Fitting a nanobody to the acetylase RimI

The surface this nanobody covers runs from a helical patch, across a proline-rich loop, to a strand bearing aromatic side chains and a methionine. It belongs to ribosomal protein S18 acetylase RimI from Parvularculaceae, and the sequence used may be one domain of that protein.

Target: MTDDVSIRRAGPGDAETLAALGAETFTETFGHQYKEEDLSTFLKKNHSPEVYRRILADEAWAAWLAEDAGGRAGGYVVAGPCGLPVPDMPENAGEIVRLYLRESFQGAGLGARLLETALDWLRPRYAPVYLSVYEENPRAQKLYERFGFVKIRRYFYMVGNHADPEWIMELRR

Starting nanobody (VHH, 115 residues): QVQLQESGGGLVQPGGSLRLSCAASGSTFSFDFMGWYRQPPGKQREWVATIFLPGITLYADSVKGRFAISRDNAKNTVYLQMNDLKPEDTAVYYCNAKDILDTSWGQGTQVTVSS

Predicted starting complex, target first:
Amino acid sequence: MTDDVSIRRAGPGDAETLAALGAETFTETFGHQYKEEDLSTFLKKNHSPEVYRRILADEAWAAWLAEDAGGRAGGYVVAGPCGLPVPDMPENAGEIVRLYLRESFQGAGLGARLLETALDWLRPRYAPVYLSVYEENPRAQKLYERFGFVKIRRYFYMVGNHADPEWIMELRR
Amino acid sequence: QVQLQESGGGLVQPGGSLRLSCAASGSTFSFDFMGWYRQPPGKQREWVATIFLPGITLYADSVKGRFAISRDNAKNTVYLQMNDLKPEDTAVYYCNAKDILDTSWGQGTQVTVSS
Repeated sequence: MTDDVSIRRAGPGDAETLAALGAETFTETFGHQYKEEDLSTFLKKNHSPEVYRRILADEAWAAWLAEDAGGRAGGYVVAGPCGLPVPDMPENAGEIVRLYLRESFQGAGLGARLLETALDWLRPRYAPVYLSVYEENPRAQKLYERFGFVKIRRYFYMVGNHADPEWIMELRR
Repeated sequence: QVQLQESGGGLVQPGGSLRLSCAASGSTFSFDFMGWYRQPPGKQREWVATIFLPGITLYADSVKGRFAISRDNAKNTVYLQMNDLKPEDTAVYYCNAKDILDTSWGQGTQVTVSS
């Protein structure tokens, strides 16, 4: 499964695929933590086809899909301008905004491949590069640390009124 | 599209106080977070404080204990109460707000701390 996975740049026709994949992967990873109504409202607002159409139409943003040999999308990454409250707001900061995999696509280094793809796009366009990561996701934190990200401050990711504690990390090399 | 308007800046002596306001229009007041940055003369914009939707606050070390960020959802407004002001606090103060993927910025309000 994961050995036959390819990564491609998403285009305008992929908005519905990204919206469905984004909603499904978020739900798989975090859905047990929230009331059903809060999760549903969050997904409709944050993972709508409209949101992804805006991303795909804007040259400041990029997204990639990981697909198996049958063309089934199983992971994605979104990169763009930094929207995190970083301590010294640089004029041209970038962000890994989303990076998720379906459970069936996890393993064999696919998360690292997606991350590397996004970073290769970000580095010539943005500096510094940031991300945020859930405090209780040590696997993702270790992946980011391997790529040279360091924790710089606390942050809270909002799902409705629910505040999930996270770390903002900065790419240092 | 959300529009942010800062007010409350001015000239104040060291040790004085000011309250900045940032009024939001064009959307419901349900941003993931709102905050303040400032740009001192000849320097880059720097983070001051952030308030998240449930009321959680974070502060830069340089202002902790002197500044307080708060919000009034009925007025669609966030505030920055600045006490014990120092010459180093002289800057243009900018409000920002985050909704989904969009970050909105105000035009700024000048704060000058001078004897």

All structures and binding outcomes here are computed predictions, not measurements. Numbering is sequential along each chain, without an antibody scheme.

At the start, the binder's CDR3 loop meets the target's helices from Lys45 to Ile55, while CDR1 and CDR2 lie against target residues Tyr155 to Asn161. Framework residues Tyr37 and Trp47 hydrogen-bond to the target's backbone at Val86 and Pro87. A script picks the edits, and each variant is built on and compared with the best design so far.

1. What does Phe29→Ser/Phe52→Tyr/Ile100→Val do? Result: it is predicted to strengthen binding, and becomes the best design so far. In CDR2, Tyr52 keeps the ring's packing on the target's Tyr155 and Phe156 and adds Met158. In CDR3, the smaller Val100 still rests on the target's Lys45 and Asn46. Ser29 only grazes that lysine, but the neighboring Ser30 gains a backbone hydrogen bond to it. No single edit can be credited.

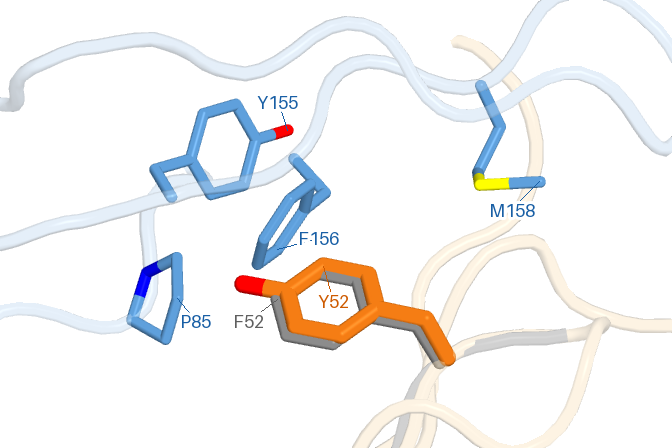
Phe52→Tyr, old side chain in gray and new in orange, with the target's Tyr155, Phe156 and Met158 in blue. Each close-up shows one of several predicted models, with close polar atoms joined by dashes; a bond that most other predictions lack is treated as absent in the text.

2. How does Asp32→Asn/Leu53→Phe fare? Result: the predicted effect is negative, so it is dropped. Phe53 packs on the target's Asn161, which leucine only brushed. However, Asn32 loosens CDR1's contact with the target's Met158, and the binder's Pro54 loses it too. Poorer coverage of that methionine may be the cost.

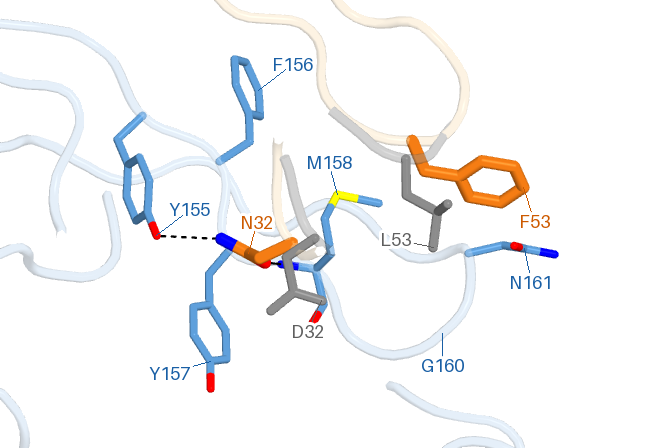
Asp32→Asn and Leu53→Phe near the target's Met158 and Asn161.

3. What follows from Tyr52→Met/Ile56→Ala? Result: this variant is predicted to bind far worse. The pose shifts, and both positions leave the target's Phe156 for Asn161, while the binder's Phe33 comes off the target's Pro85 and Tyr155. A flexible chain and a methyl group probably cannot replace a ring and a branched side chain on this aromatic surface.

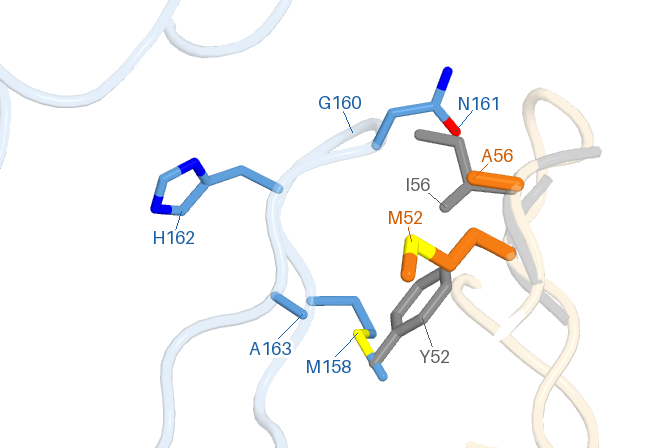
Tyr52→Met/Ile56→Ala near the target's Met158 and Asn161, with the old binder laid onto the new pose.

4. And Leu53→Glu/Asp99→Trp/Thr103→Arg? Result: it is predicted to weaken binding. Arg103 hydrogen-bonds to the target's backbone at Gly83 and Leu84, while Glu53 stays peripheral. Trp99 swaps a salt bridge to the target's Lys45 for packing. The binder's Asp32 takes over that bridge but, along with Pro54, leaves the target's Met158, which may outweigh the new bonds.

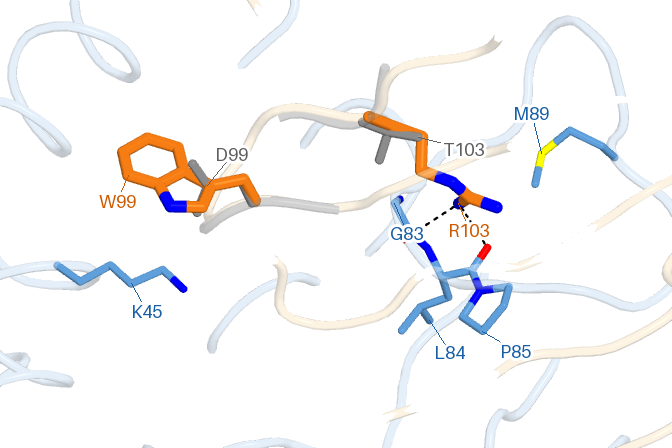
Asp99→Trp and Thr103→Arg with the target's Lys45, Gly83 and Leu84.

5. What about Thr50→Ser/Val100→Arg/Thr103→Ala? Result: the predicted effect is strongly negative, and the model cannot place the binder reliably. Both threonines had only light contacts, with the target's Pro85 and Gly83. Arg100 is a plausible suspect, since it brings bulk and positive charge near the target's Lys45 and Arg98.

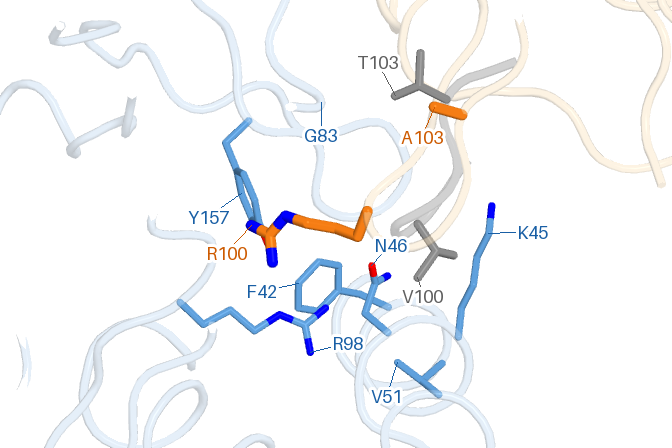
Val100→Arg and Thr103→Ala, laid onto the earlier pose, with the target's Lys45, Arg98 and Gly83.

6. Where does Thr50→Trp/Tyr52→Phe/Val100→Gln lead? Result: it is predicted to be highly deleterious. Trp50 packs on the target's Pro85, Phe52 keeps tyrosine's partners, and Gln100 hydrogen-bonds to the target's Arg98 and Tyr157. Yet the binder's Tyr37 loses its hold on the target's Val86 and Met89. The bulky tryptophan may be prying the framework off this loop.

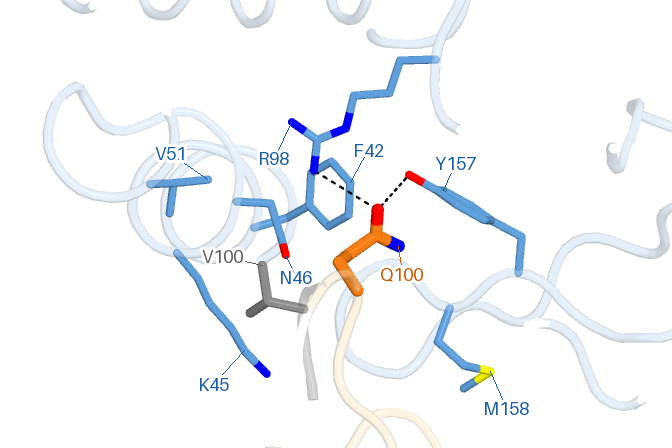
Val100→Gln among the target's Asn46, Arg98 and Tyr157.

7. How does CDR2 take Tyr52→Arg/Leu53→Ile/Leu58→Tyr? Result: binding is predicted to weaken sharply, with no dependable pose. Tyr52 and Leu58 both lay on the target's Phe156. Putting a charge where the ring met this nonpolar patch is a likely problem, though the other edits may contribute.

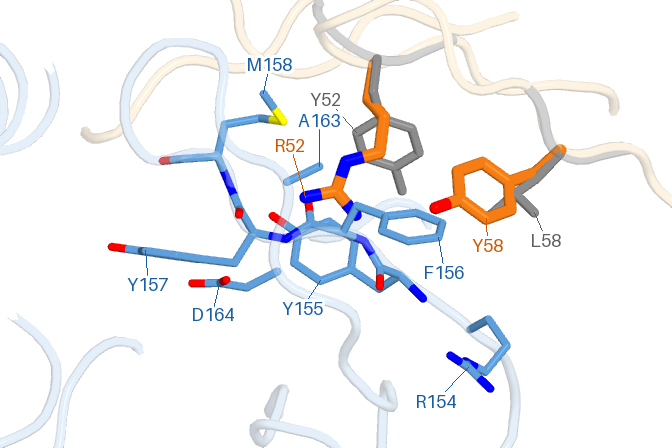
Tyr52→Arg and Leu58→Tyr, laid onto the earlier pose, near the target's Tyr155, Phe156 and Met158.

8. What is the effect of Phe33→His/Asp99→Gly? Result: the variant is predicted to bind much worse. Phe33 spanned the target's Pro85 and Tyr155, whereas the smaller, more polar histidine only skims Tyr155. Gly99 makes no lasting contact and may loosen CDR3. The binder's Tyr37 also loses its hydrogen bond to the target's Val86.

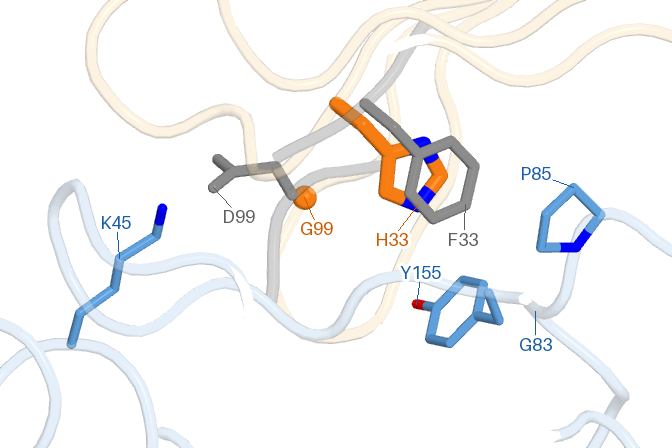
Phe33→His and Asp99→Gly with the target's Pro85, Tyr155 and Lys45.

9. What does Leu58→Glu/Asp99→Glu change? Result: it is predicted to be neutral, and is not kept. Glu58 forms a salt bridge with the target's Arg153 while still packing on Phe156. Glu99 loses the bridge to the target's Lys45, which passes to the binder's Asp32. Gains and losses may simply cancel.

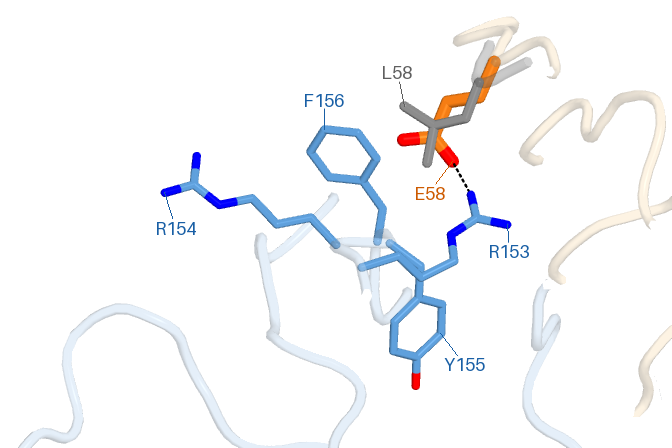
Leu58→Glu beside the target's Arg153 and Phe156.

10. How about Tyr52→Leu/Val100→Leu/Leu101→Asn? Result: the predicted effect is heavily negative, and the binder's placement becomes uncertain. Leu101 sat against the target's Val51, Ile55 and Trp61, a greasy patch that should suit a polar amide poorly. With the ring at 52 gone and position 100 reshaped, both ends of the interface are disturbed.

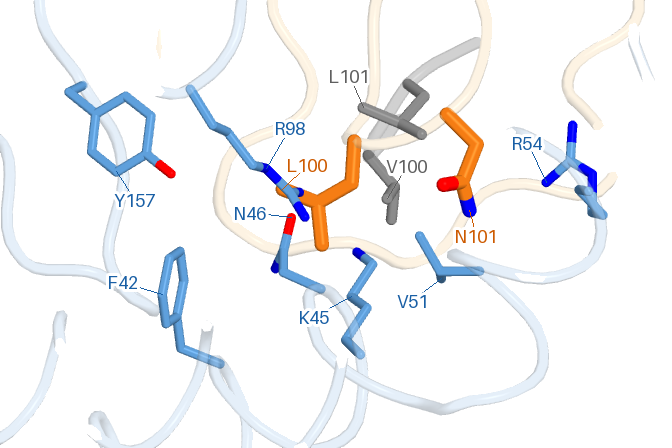
Val100→Leu and Leu101→Asn, laid onto the earlier pose, near the target's Lys45, Asn46 and Val51.

11. What happens with Pro54→Ala/Asp99→Asn? Result: it is predicted to weaken binding greatly, and no trustworthy pose emerges. Pro54 packed on the target's Met158, and Asp99 paired with the target's Lys45. Alanine offers less surface and asparagine no charge, but these contacts do not readily explain so large a drop.

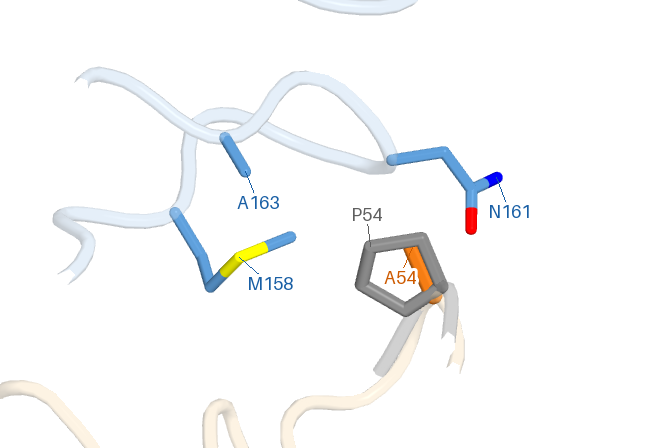
Pro54→Ala, laid onto the earlier pose, near the target's Met158 and Asn161.

12. How does Asp32→Leu/Tyr52→Ile/Ile56→Met compare? Result: it is predicted to bind far worse, and the model finds no convincing arrangement. The original residues together covered the target's Tyr155, Phe156 and Met158. All the replacements are nonpolar, which suggests that this patch needs the right shape as well as hydrophobicity.

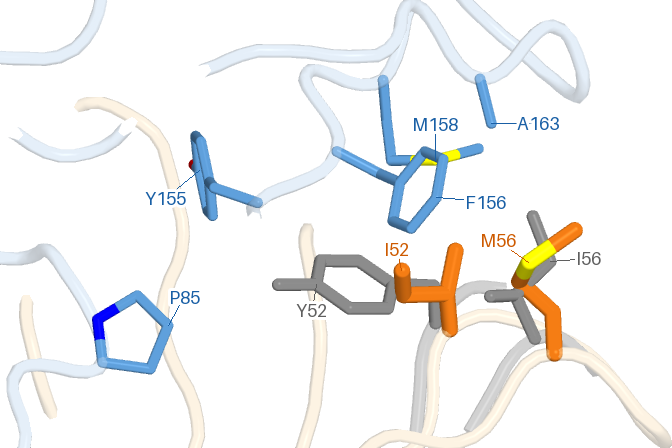
Tyr52→Ile and Ile56→Met, laid onto the earlier pose, against the target's Tyr155, Phe156 and Met158.

13. What comes of Thr28→Ile/Leu58→Gln/Asp99→Glu? Result: predicted binding is about the same, so the best design so far stands. Position 28 makes no stable contact either way. Gln58 stays on the target's Phe156 and hydrogen-bonds to Arg153 and the backbone of Arg154. Perhaps offsetting this, Glu99 hardly reaches the target's Lys45, and the binder's Lys98 loses its bond to the target's Gly83.

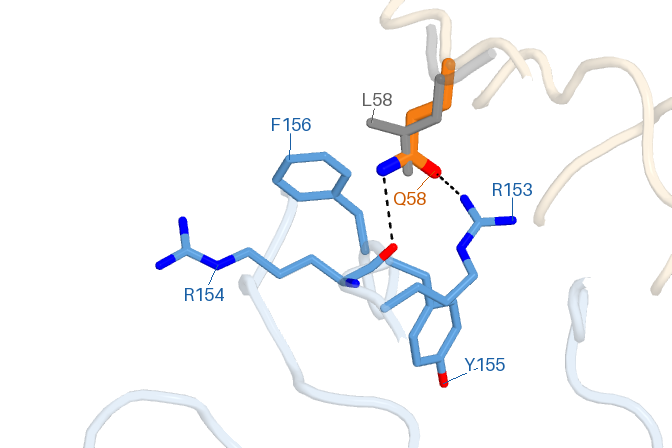
Leu58→Gln with the target's Arg153, Arg154 and Phe156.

14. What does Pro54→Asn/Thr103→Leu bring? Result: it is predicted to be beneficial, and is carried forward as the best design so far. Asn54 keeps contact with the target's Met158 and extends to Asn161. Leu103 packs on the target's Gly83, which threonine scarcely reached; glycine's lack of a side chain leaves room for this. In this model, the binder's Tyr52 also hydrogen-bonds to the target's Phe156 backbone. Either edit could be responsible.

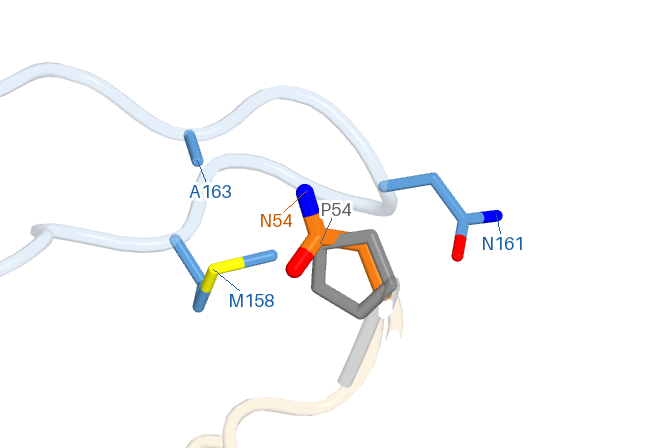
Pro54→Asn beside the target's Met158 and Asn161.

15. And Tyr52→Ile/Ile56→Leu/Leu103→Met? Result: the predicted effect is strongly negative. Met103 preserves packing on the target's Gly83, so the trouble probably lies in CDR2. Ile52 loses both the target's Tyr155 and the hydrogen bond to Phe156, while Leu56 retains only a glancing contact with Phe156.

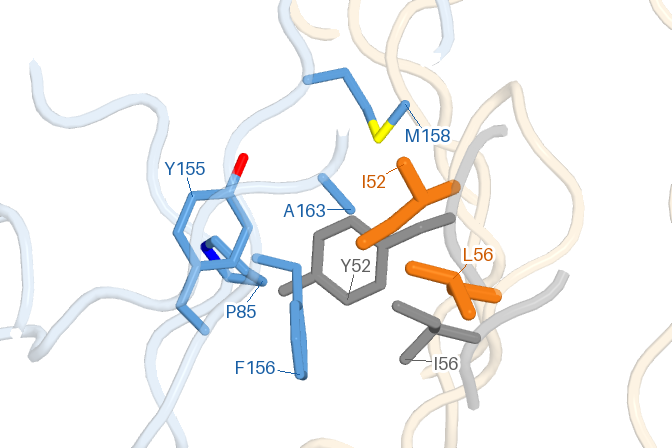
Tyr52→Ile and Ile56→Leu near the target's Tyr155, Phe156 and Met158.

16. What does Leu58→Glu/Asp99→Glu do on this background? Result: once more it is predicted to be neutral, and is set aside. Glu58 again pairs with the target's Arg153. Asp99 was only brushing the target's Lys45 here, so Glu99 gives up little, but the binder's Phe33 slips off the target's Tyr155. An exposed salt bridge competes with water and may add little.

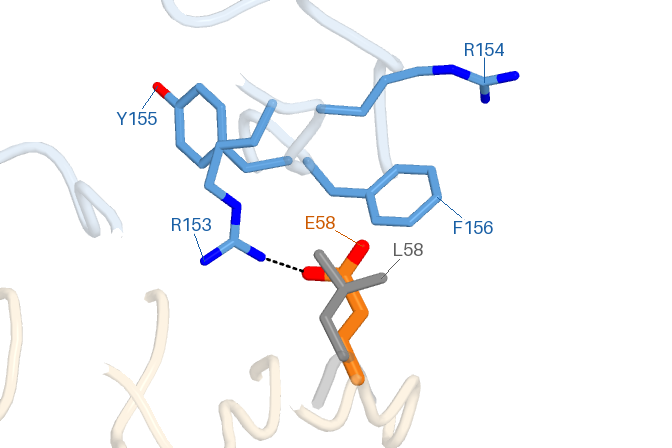
Leu58→Glu next to the target's Arg153, Arg154 and Phe156.

17. How does Asp32→Tyr/Leu58→Phe fare? Result: it is predicted to bind about equally well, and is not adopted. Tyr32 keeps the target's Met158 and hydrogen-bonds to Asn46, and Phe58 packs on the target's Phe156. The binder's Lys98 loses its bond to the target's Gly83. Both positions appear to have room for a ring.

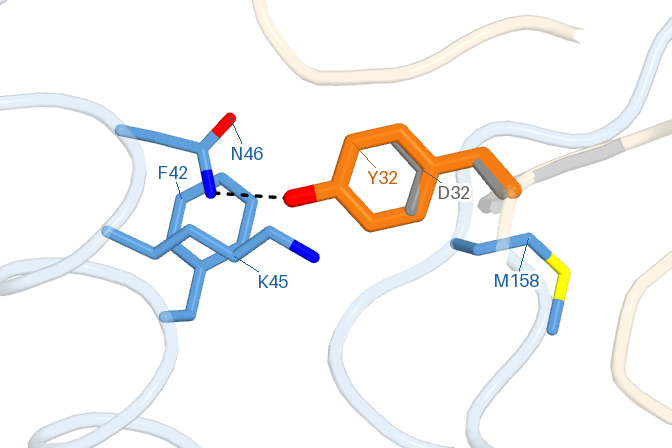
Asp32→Tyr with the target's Asn46 and Met158.

18. What about Ser30→Glu/Asp102→Asn? Result: predicted binding is essentially unchanged, and the edits are not kept. Position 30 bonds to the target's Lys45 through its backbone, which glutamate can do just as well. Asn102 gives up the salt bridge to the target's Arg54, suggesting that this pairing is dispensable.

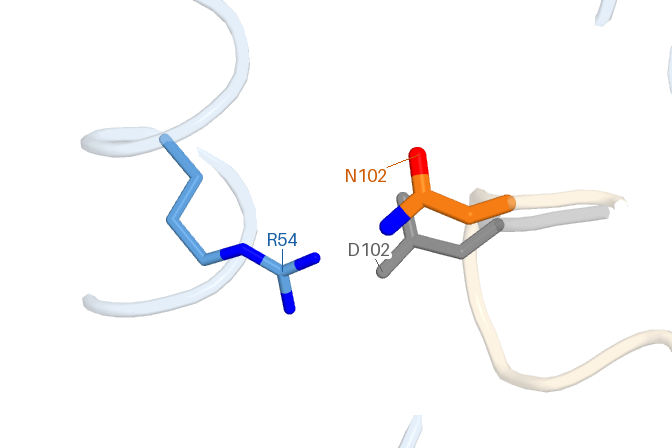
Asp102→Asn beside the target's Arg54.

The overall best is variant 14, carrying Phe29→Ser/Phe52→Tyr/Pro54→Asn/Ile100→Val/Thr103→Leu. It is predicted to bind far better than the start, with a confidently modeled interface.

Final design: QVQLQESGGGLVQPGGSLRLSCAASGSTSSFDFMGWYRQPPGKQREWVATIYLNGITLYADSVKGRFAISRDNAKNTVYLQMNDLKPEDTAVYYCNAKDVLDLSWGQGTQVTVSS

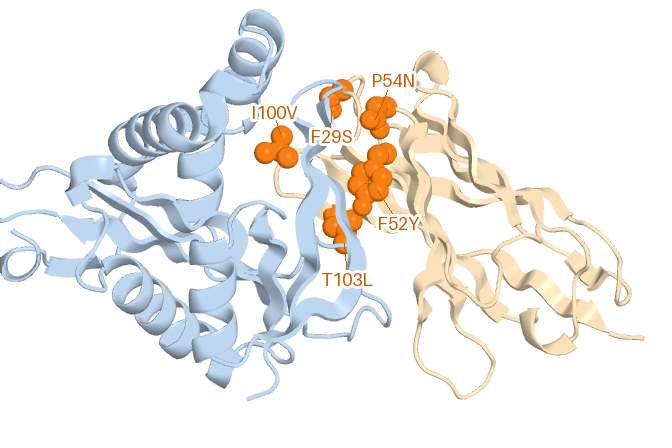
The final complex, target in pale blue and binder in pale orange, with side chains that differ from the start as orange spheres.

What does this target want? Since edits always came in groups, the preferences are inferred. Against the target's Tyr155, Phe156 and Met158, the predictions favor an aromatic at binder position 52, with tyrosine in the best design, supported by Phe33, Ile56 and Asn54. On the helices, they favor a compact valine at 100 and a nonpolar leucine at 101. Along the target's loop from Gly83 to Met89, they favor leucine at 103, with framework Tyr37 and Trp47 keeping their hydrogen bonds to its backbone.

Binder positions 28, 30, 58 and 102 look tolerant, and neither adding a salt bridge at 58 nor removing one at 102 comes with a clear predicted change. The predictions argue against losing the ring at 52, longer side chains at 100, polar replacements at 33 or 101, and bulk at 50 that could push the framework away.